The starting design is a 65-residue minibinder whose two helices lie against a PepSY domain-containing protein from Xanthomonadaceae.

Target: MRRWILATSLALSACAAHADGLQNKWRLEISGNAESAGQIVVQVAPEKGEPIRATTQVAAGRAENAVARDIGTALQMVASNRYSVEVDDGEDVLVKKREGERDFAVTVIENTVQGVRVDIDAE

Starting binder: PPSEEEEEEAEEALRELAMRILKIAISIAKKLGMSEETIQAIAQIINNIYMELLKAVIEAAAANQ

Structure prediction before any mutation:
């Protein structure tokens, strides 16, 4: 009975922070066309070590497949020594750790582009 | 004004140039014995320049409509 109270508190915090926190690969799903100019900042953070931020500048009117390509290119340029990055199916960006690297997290630090959503899924 | 195909071709050419410059810059940095942190900073700078040039290409195409 006492374990239920502690488990509930820890589970809520742990699930919010760590349930999908570190994986060996992530998929970014880009949806929607850019209704405004702006930027999208994606962070790749290994379990240990410095996180890497990839900044993508997006022009108004940019189609979703072009936004995905731009995000993929930014990640390829700044993170390719530790991560394999490719654009999959036109609108997805697949990020996989290279051999010898630790599991990692991907987060969207900033998205000021109206009309564009970036959803992150562990695959 | 440039067609959609010509715009995509220009963007791809810019991307290929930027990736080539990146590879050369990283190769030189490694030969000079620069740290991983410095090499990462070089990559960030090149990406920033690429993104500004890409923005300019896109904006120039839009201005010529």
């Amino acid at each position: 009975m006492r374990r239920w109270i502690l488990a509930t508190s820890l589970a809520l915090s742990a699930c919010a922070a760590h349930a999908d926190g570190l994986q060996n690969k992530w998929r970014l799903e880009i949806s929607g066309n850019a209704e405004s100019a702006g930027q999208i900042v994606v962070q790749v953070a290994p379990e240990k070590g410095e996180p890497i931020r990839a900044t993508t500048q997006v022009a108004a009117g940019r189609a979703e497949n072009a936004v995905a390509r731009d995000i993929g290119t930014a990640l390829q340029m700044v993170a390719s020594n530790r991560y394999s990055v490719e654009v999959d199916d036109g609108e997805d960006v697949l990020v996989k750790k290279r051999e010898g690297e630790r599991d990692f997290a991907v987060t969207v630090i900033e998205n000021t582009v109206q009309g564009v959503r970036v959803d992150i899924d562990a695959e | 004004p440039p067609s959609e195909e010509e715009e995509e071709e220009a963007e791809e050419a810019l991307r290929e140039l930027a990736m080539r410059i990146l590879k050369i810059a990283i190769s030189i940095a490694k030969k000079l014995g620069m740290s991983e942190e410095t090499i990462q900073a070089i990559a960030q700078i090149i990406n920033n320049i690429y993104m500004e040039l890409l923005k300019a290409v896109i904006e120039a195409a839009a201005a010529n409509q």

The binder's second helix supplies most of the interface, running along a target strand (Ile52 to Val58) and the neighbouring helix (Asp70 to Val78). Its first helix adds contacts with the target's Met77 and two arginines, among others. All structures and binding effects here come from computation, not measurement. Each round makes replacements in the parent sequence, the best design so far.

## Round 1: Position 44

Binder Gln44 hydrogen-bonds to the target's Arg53 backbone and rests against its Val78. How does replacing glutamine 44 with tryptophan compare with the parent sequence?

Result: It falls short in predicted affinity. The bulky ring only grazes both residues, and the lost hydrogen bond probably matters.

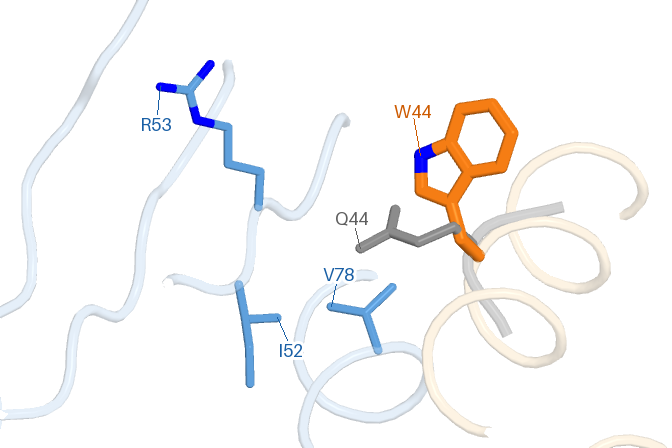
Glutamine 44 (old side chain, gray) to tryptophan (new, orange), with target Ile52, Arg53 and Val78 in blue. The close-ups each come from a single predicted structure, whose polar contacts are dashed; only those that persist from model to model count as bonds in the text.

## Round 2: Positions 44, 51 and 59

Besides Gln44's contacts, binder Met51 lies on target Thr56 and Gln57, while binder Glu59 has no steady partner. Do glutamine 44 to asparagine, methionine 51 to glutamine and glutamate 59 to alanine help or harm?

Result: Neither, really, in the prediction. Asn44 loses its backbone bond, Gln51 keeps methionine's packing and bonds to the target's Gln57 backbone, and Ala59 stays free. Loss and gain may cancel.

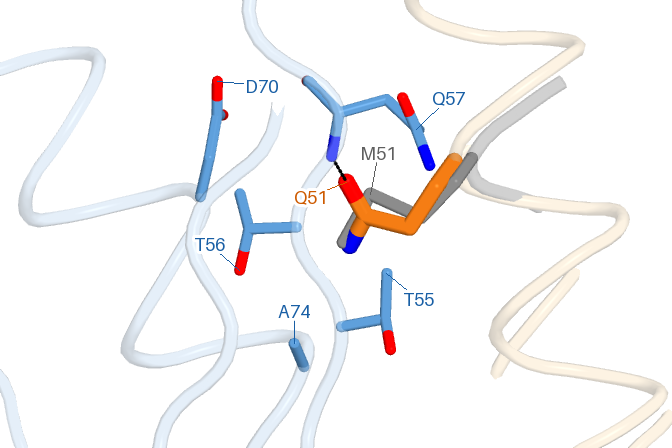
Methionine 51 to glutamine, near target Thr56 and Gln57.

## Round 3: Position 47

Binder Asn47 bonds to the target's Thr55 backbone and touches its Ala74 and Met77. Is asparagine 47 to isoleucine an improvement?

Result: No, it is a large predicted step backward. Isoleucine contacts target Met77 and Val78, but its side chain cannot hydrogen-bond. Binder Gln40 and Gln44 also lose their backbone bonds, suggesting that Asn47 helps seat the whole stretch.

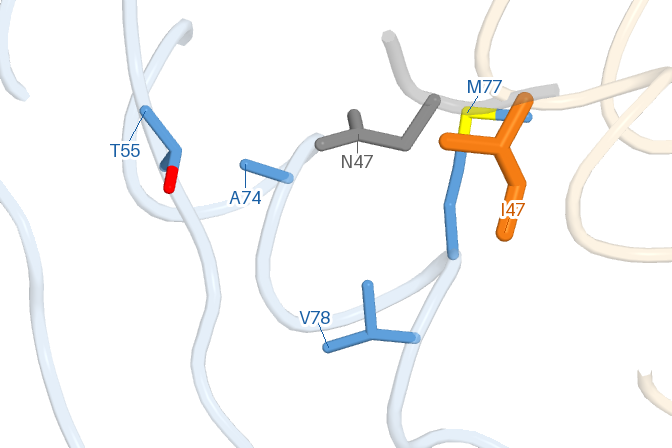
Asparagine 47 to isoleucine, among target Thr55, Ala74, Met77 and Val78.

## Round 4: Position 44

Does glutamine 44 to leucine, at the contact with target Arg53 and Val78, leave binding better or worse?

Result: Worse, as modelled. Leucine still meets Val78, but the Arg53 bond goes, as does binder Gln40's bond to the Val78 backbone. Nonpolar contact alone seems insufficient.

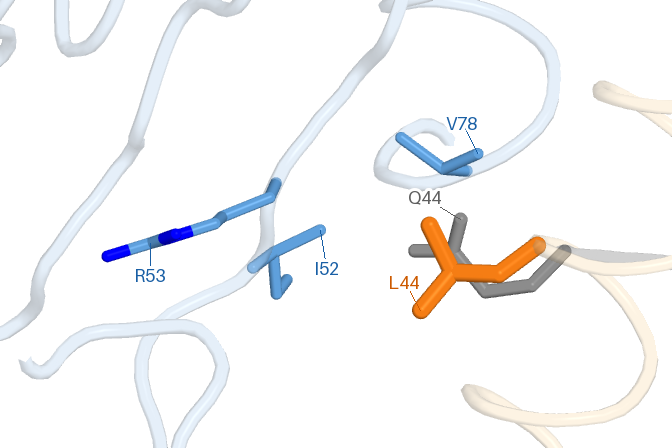
Glutamine 44 to leucine, beside target Arg53 and Val78.

## Round 5: Position 51

How does methionine 51 to arginine, over target Thr56 and Gln57, compare with the parent sequence?

Result: Predicted affinity matches closely. Arginine lies along target Thr55 and Thr56, its long stem perhaps standing in for methionine, although binder Asn47 loses its Thr55 bond and Ala74 contact.

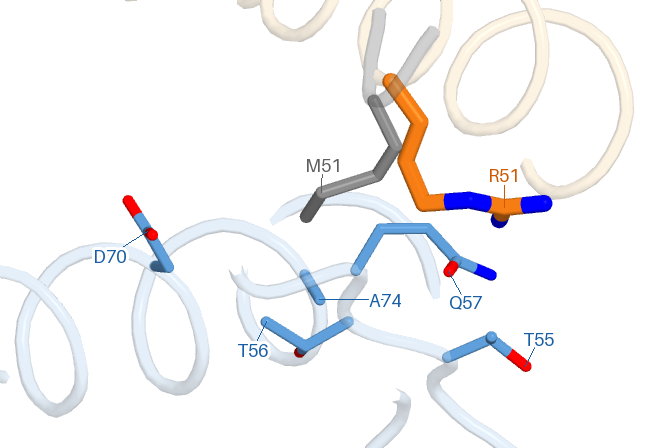
Methionine 51 to arginine, near target Thr55, Thr56 and Gln57.

## Round 6: Position 47

Does asparagine 47 to phenylalanine, at the bond to the target's Thr55 backbone, help or harm?

Result: It harms predicted binding. The ring covers target Thr55, Ala74, Met77 and Val78, but backbone bonds from both this position and binder Gln44 disappear. Broader packing apparently cannot repay them.

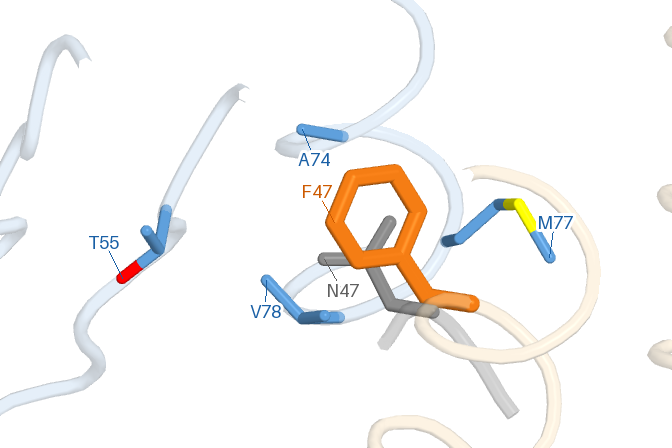
Asparagine 47 to phenylalanine, among target Thr55, Ala74, Met77 and Val78.

## Round 7: Position 44

Is glutamine 44 to asparagine on its own, facing target Arg53 and Val78, an improvement?

Result: No, the prediction is a step backward. Asparagine keeps the amide but is one carbon shorter and hardly reaches either residue, so length seems to matter too. The other replacements in round 2 probably offset this cost.

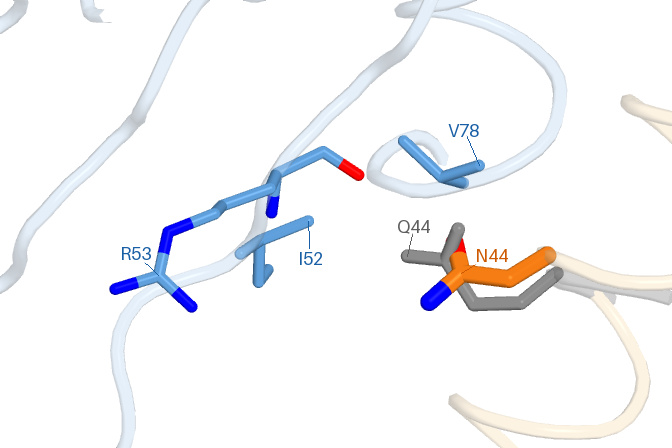
Glutamine 44 to asparagine, beside target Arg53 and Val78.

## Round 8: Positions 48, 51 and 54

Binder Asn48 has no steady partner, Met51 covers target Thr56 and Gln57, and Leu54 only brushes target Arg62 and Asp70. Do asparagine 48 to glutamate, methionine 51 to glutamine and leucine 54 to lysine leave binding better or worse?

Result: Better, by prediction, and all three enter the parent sequence. Gln51 and Lys54 both bond to the target's Gln57 backbone, and Lys54 forms a salt bridge with its Asp70. Glu48 stays free, and binder Glu11 loses its bridge to target Arg69. The new polar pairings plausibly explain the gain, though no single replacement can be credited.

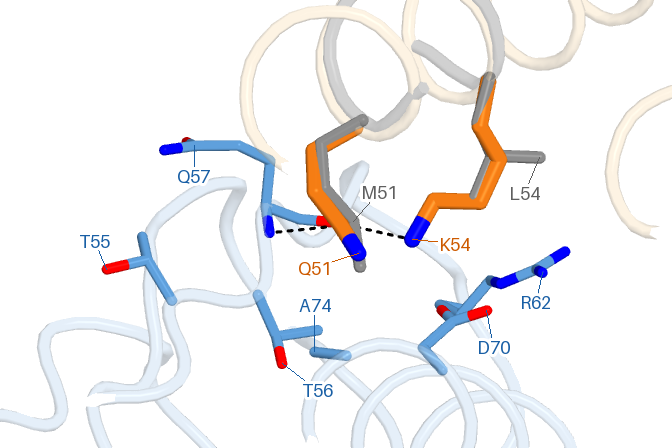
Methionine 51 to glutamine and leucine 54 to lysine, near target Gln57, Arg62 and Asp70.

## Round 9: Position 52

Binder Glu52 just skims target Gln57. How does glutamate 52 to alanine compare with the parent sequence?

Result: It outperforms the parent sequence in predicted affinity and is carried forward. Alanine makes no steady contact, but binder Lys55 now settles on target Val58 and Ala59. Removing a negative charge one helical turn away may free that lysine.

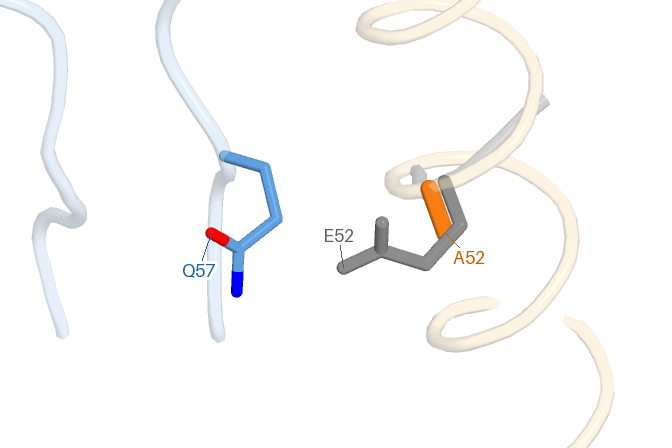
Glutamate 52 to alanine, near target Gln57.

## Round 10: Position 43

Binder Ala43 sits at the edge of contact with target Met77 and Val78. Does alanine 43 to methionine help or harm?

Result: It harms binding in the model. Methionine reaches both, plus target Ala79 and Asn81. However, binder Tyr50 leaves Met77 and Lys55 leaves Val58 and Ala59, suggesting that the added bulk shifts the helix.

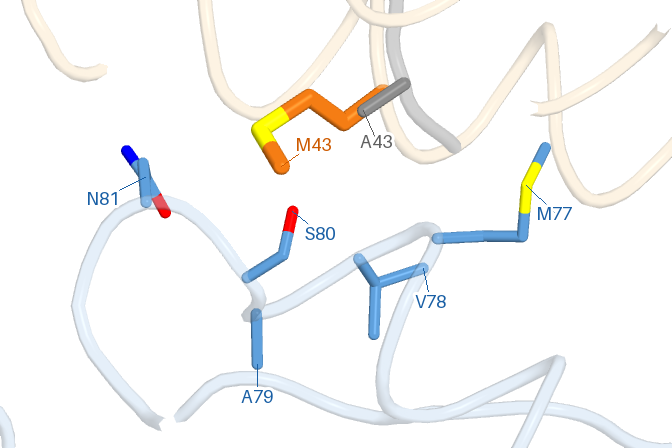
Alanine 43 to methionine, beside target Met77, Val78, Ala79 and Asn81.

## Round 11: Positions 19, 43 and 44

Binder Met19 touches target Met77, close to where binder Ala43 and Gln44 face target Val78. Are methionine 19 to leucine, alanine 43 to methionine and glutamine 44 to asparagine together an improvement?

Result: No, predicted binding slips. Leu19 keeps the Met77 contact, but Asn44 misses the Arg53 backbone, and binder Tyr50 and Lys55 lose the same contacts as before. The replacements at 43 and 44 each fared worse alone, so leucine's effect is unclear.

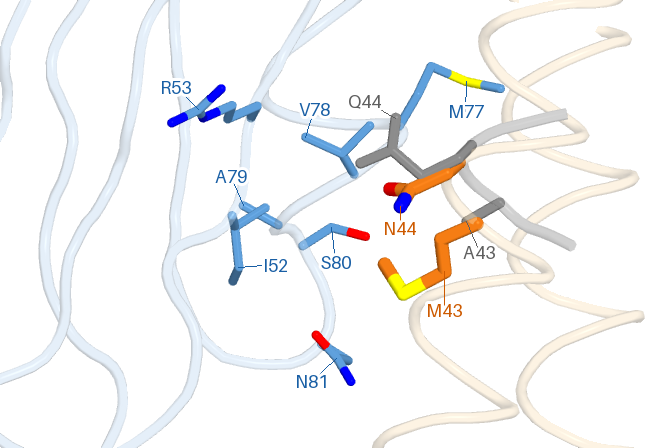
Alanine 43 to methionine and glutamine 44 to asparagine, near target Arg53, Met77 and Val78.

## Round 12: Position 11

Binder Glu11 forms a salt bridge with target Arg62. Does glutamate 11 to arginine leave binding better or worse?

Result: Worse, in the computed complex. Two positive charges now sit close together and probably repel, even though binder Glu8 takes over the bridge.

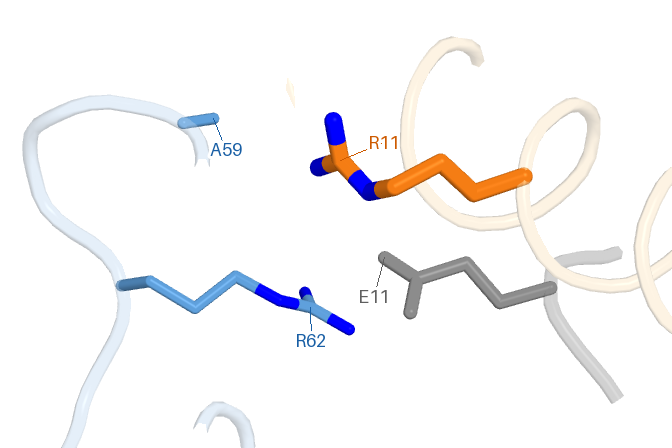
Glutamate 11 to arginine, near target Ala59 and Arg62.

## Round 13: Positions 34, 43 and 44

Binder Met34 is in a loop without steady target contact, while Ala43 and Gln44 border target Val78. How do methionine 34 to leucine, alanine 43 to methionine and glutamine 44 to asparagine compare with the parent sequence?

Result: They fall short in predicted affinity. Leu34 gains no partner, and the losses at binder positions 44, 50 and 55 recur, likely from the other two replacements.

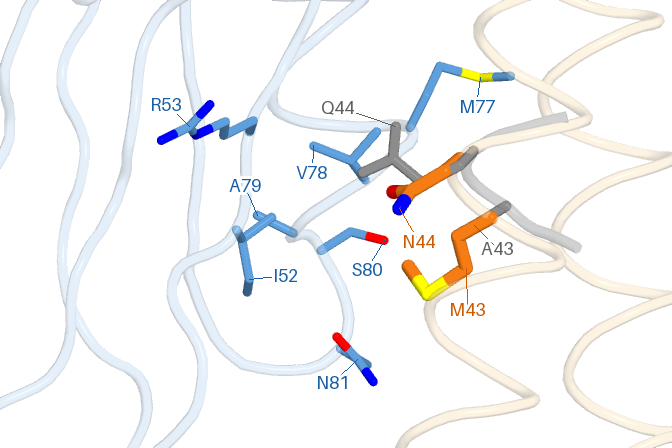
Alanine 43 to methionine and glutamine 44 to asparagine, beside target Arg53, Val78 and Asn81.

## Round 14: Position 59

Binder Glu59 now lightly touches target Ala59. Does glutamate 59 to leucine help or harm?

Result: It greatly harms predicted binding. Leucine finds no steady partner, and binder Lys55 loses target Val58 and Ala59. These modest changes do not explain so large a drop.

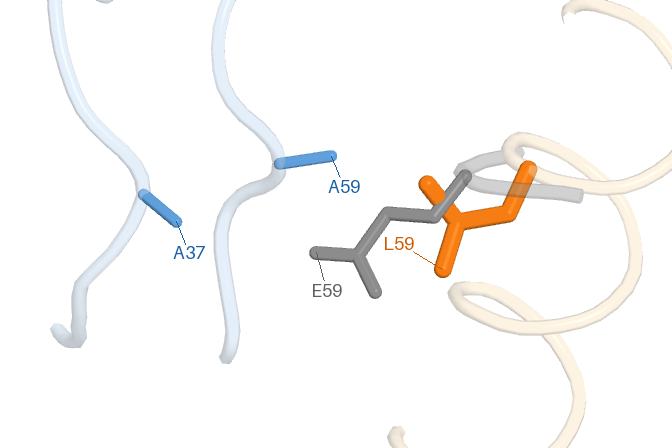
Glutamate 59 to leucine, near target Ala37 and Ala59.

## Round 15: Positions 18, 47 and 54

Binder Ala18 grazes target Met77, Asn47 bonds to the target's Thr55 backbone, and Lys54 pairs with its Asp70. Are alanine 18 to methionine, asparagine 47 to valine and lysine 54 to arginine an improvement?

Result: No, they are a predicted step backward. Met18 adds little, and Arg54 preserves the salt bridge and Gln57 bond. Val47 gives up the Thr55 bond, a plausible cause given rounds 3 and 6, though it is not tried alone.

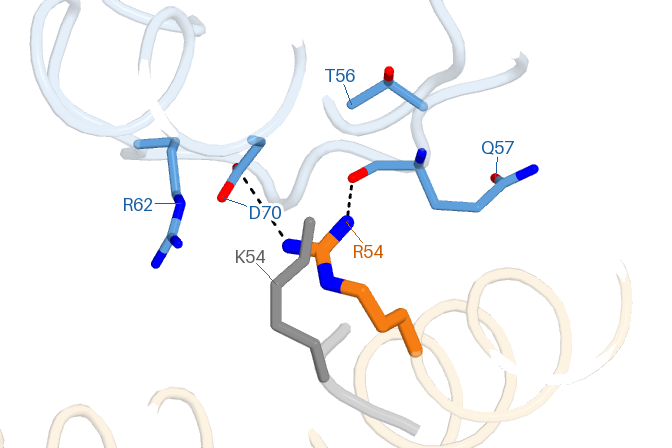
Lysine 54 to arginine, near target Gln57, Arg62 and Asp70.

## Round 16: Positions 11, 43 and 50

Binder Glu11 pairs with target Arg62, Ala43 skirts target Met77 and Val78, and Tyr50 rests on target Thr73 and Met77. Do glutamate 11 to asparagine, alanine 43 to valine and tyrosine 50 to leucine leave binding better or worse?

Result: Far worse, by prediction. No reliable bound arrangement emerges, so the new contacts are unknown. Losing a charge and an aromatic ring while enlarging position 43 may all contribute.

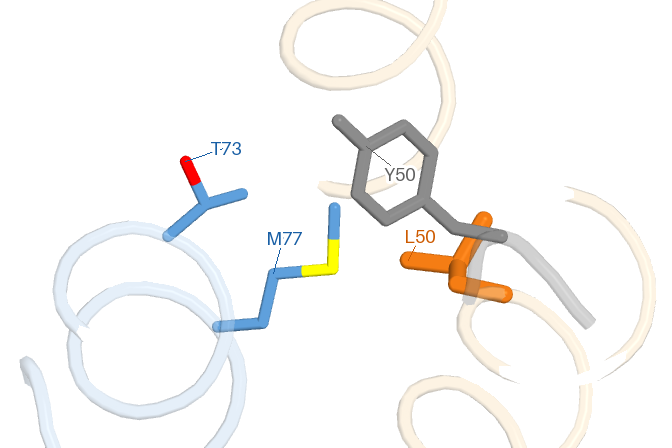
Tyrosine 50 to leucine, laid onto the earlier design's pose beside target Thr73 and Met77.

## Round 17: Positions 43, 51 and 59

Binder Ala43 borders target Val78, Gln51 bonds to the target's Gln57 backbone, and Glu59 brushes its Ala59. How do alanine 43 to isoleucine, glutamine 51 to asparagine and glutamate 59 to serine compare with the parent sequence?

Result: They fall far short in predicted affinity. Ile43 meets Val78 and Ser59 stays free. Asn51 bonds to the target's Thr55 backbone instead, while binder Asn47 loses that bond and its Ala74 and Met77 contacts. Dislodging Asn47 may be the main cost.

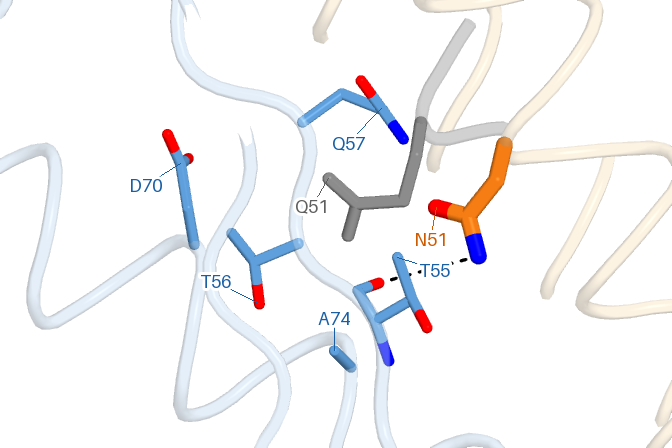
Glutamine 51 to asparagine, near target Thr55, Thr56 and Gln57.

## Round 18: Positions 51, 54 and 59

Binder Gln51 and Lys54 hold the target's Gln57 backbone, Lys54 also pairs with its Asp70, and Glu59 skims its Ala59. Do glutamine 51 to phenylalanine, lysine 54 to tyrosine and glutamate 59 to aspartate help or harm?

Result: They severely harm predicted binding. Phe51 packs widely, Tyr54 bonds to target Arg62, and Asp59 has no steady partner. Both Gln57 bonds and the Asp70 bridge vanish, which probably outweighs the additions.

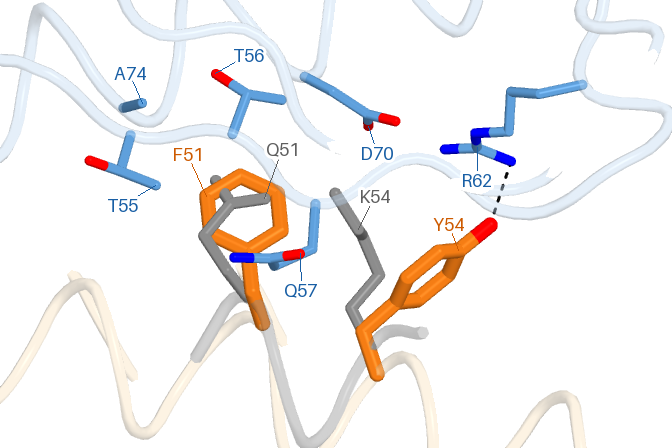
Glutamine 51 to phenylalanine and lysine 54 to tyrosine, near target Gln57, Arg62 and Asp70.

## The final design

The best design comes from round 9 and carries Glu48, Gln51, Ala52 and Lys54. It is predicted to bind far better than the start, with a confidently modelled interface.

Final binder: PPSEEEEEEAEEALRELAMRILKIAISIAKKLGMSEETIQAIAQIINEIYQALKKAVIEAAAANQ

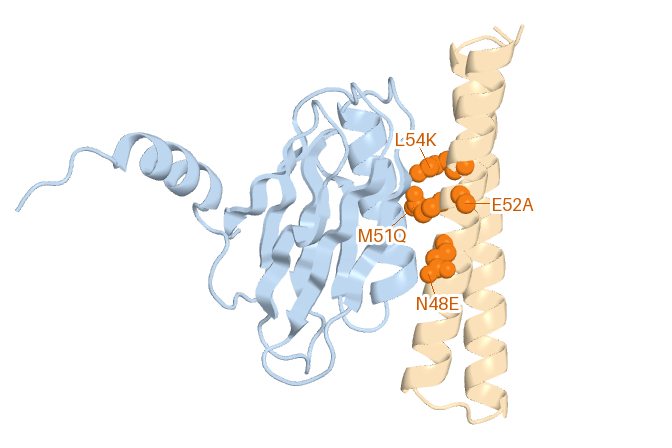
The final complex, with the target pale blue, the binder pale orange and side chains that differ from the start as orange spheres.

## What this target wants

The predictions favor polar side chains that reach the target's backbone: binder Gln44 to Arg53, Asn47 to Thr55, and Gln51 and Lys54 to Gln57, with Gln40 bonding to Val78. They also favor matched charges, with binder Glu11 facing Arg62 and Lys54 facing Asp70. Binder Met19, Leu22 and Tyr50 supply nonpolar cover for the target's Met77, while Lys55 and Ile58 pack around its Ala59.

Alanine is favored at binder positions 43 and 52. The changes to avoid, on these predictions, are hydrophobic replacements at 44 or 47, a shorter amide at 44, added bulk at 43, a positive charge at 11 and leucine at 59. Extra packing here does not appear to make up for a lost backbone hydrogen bond.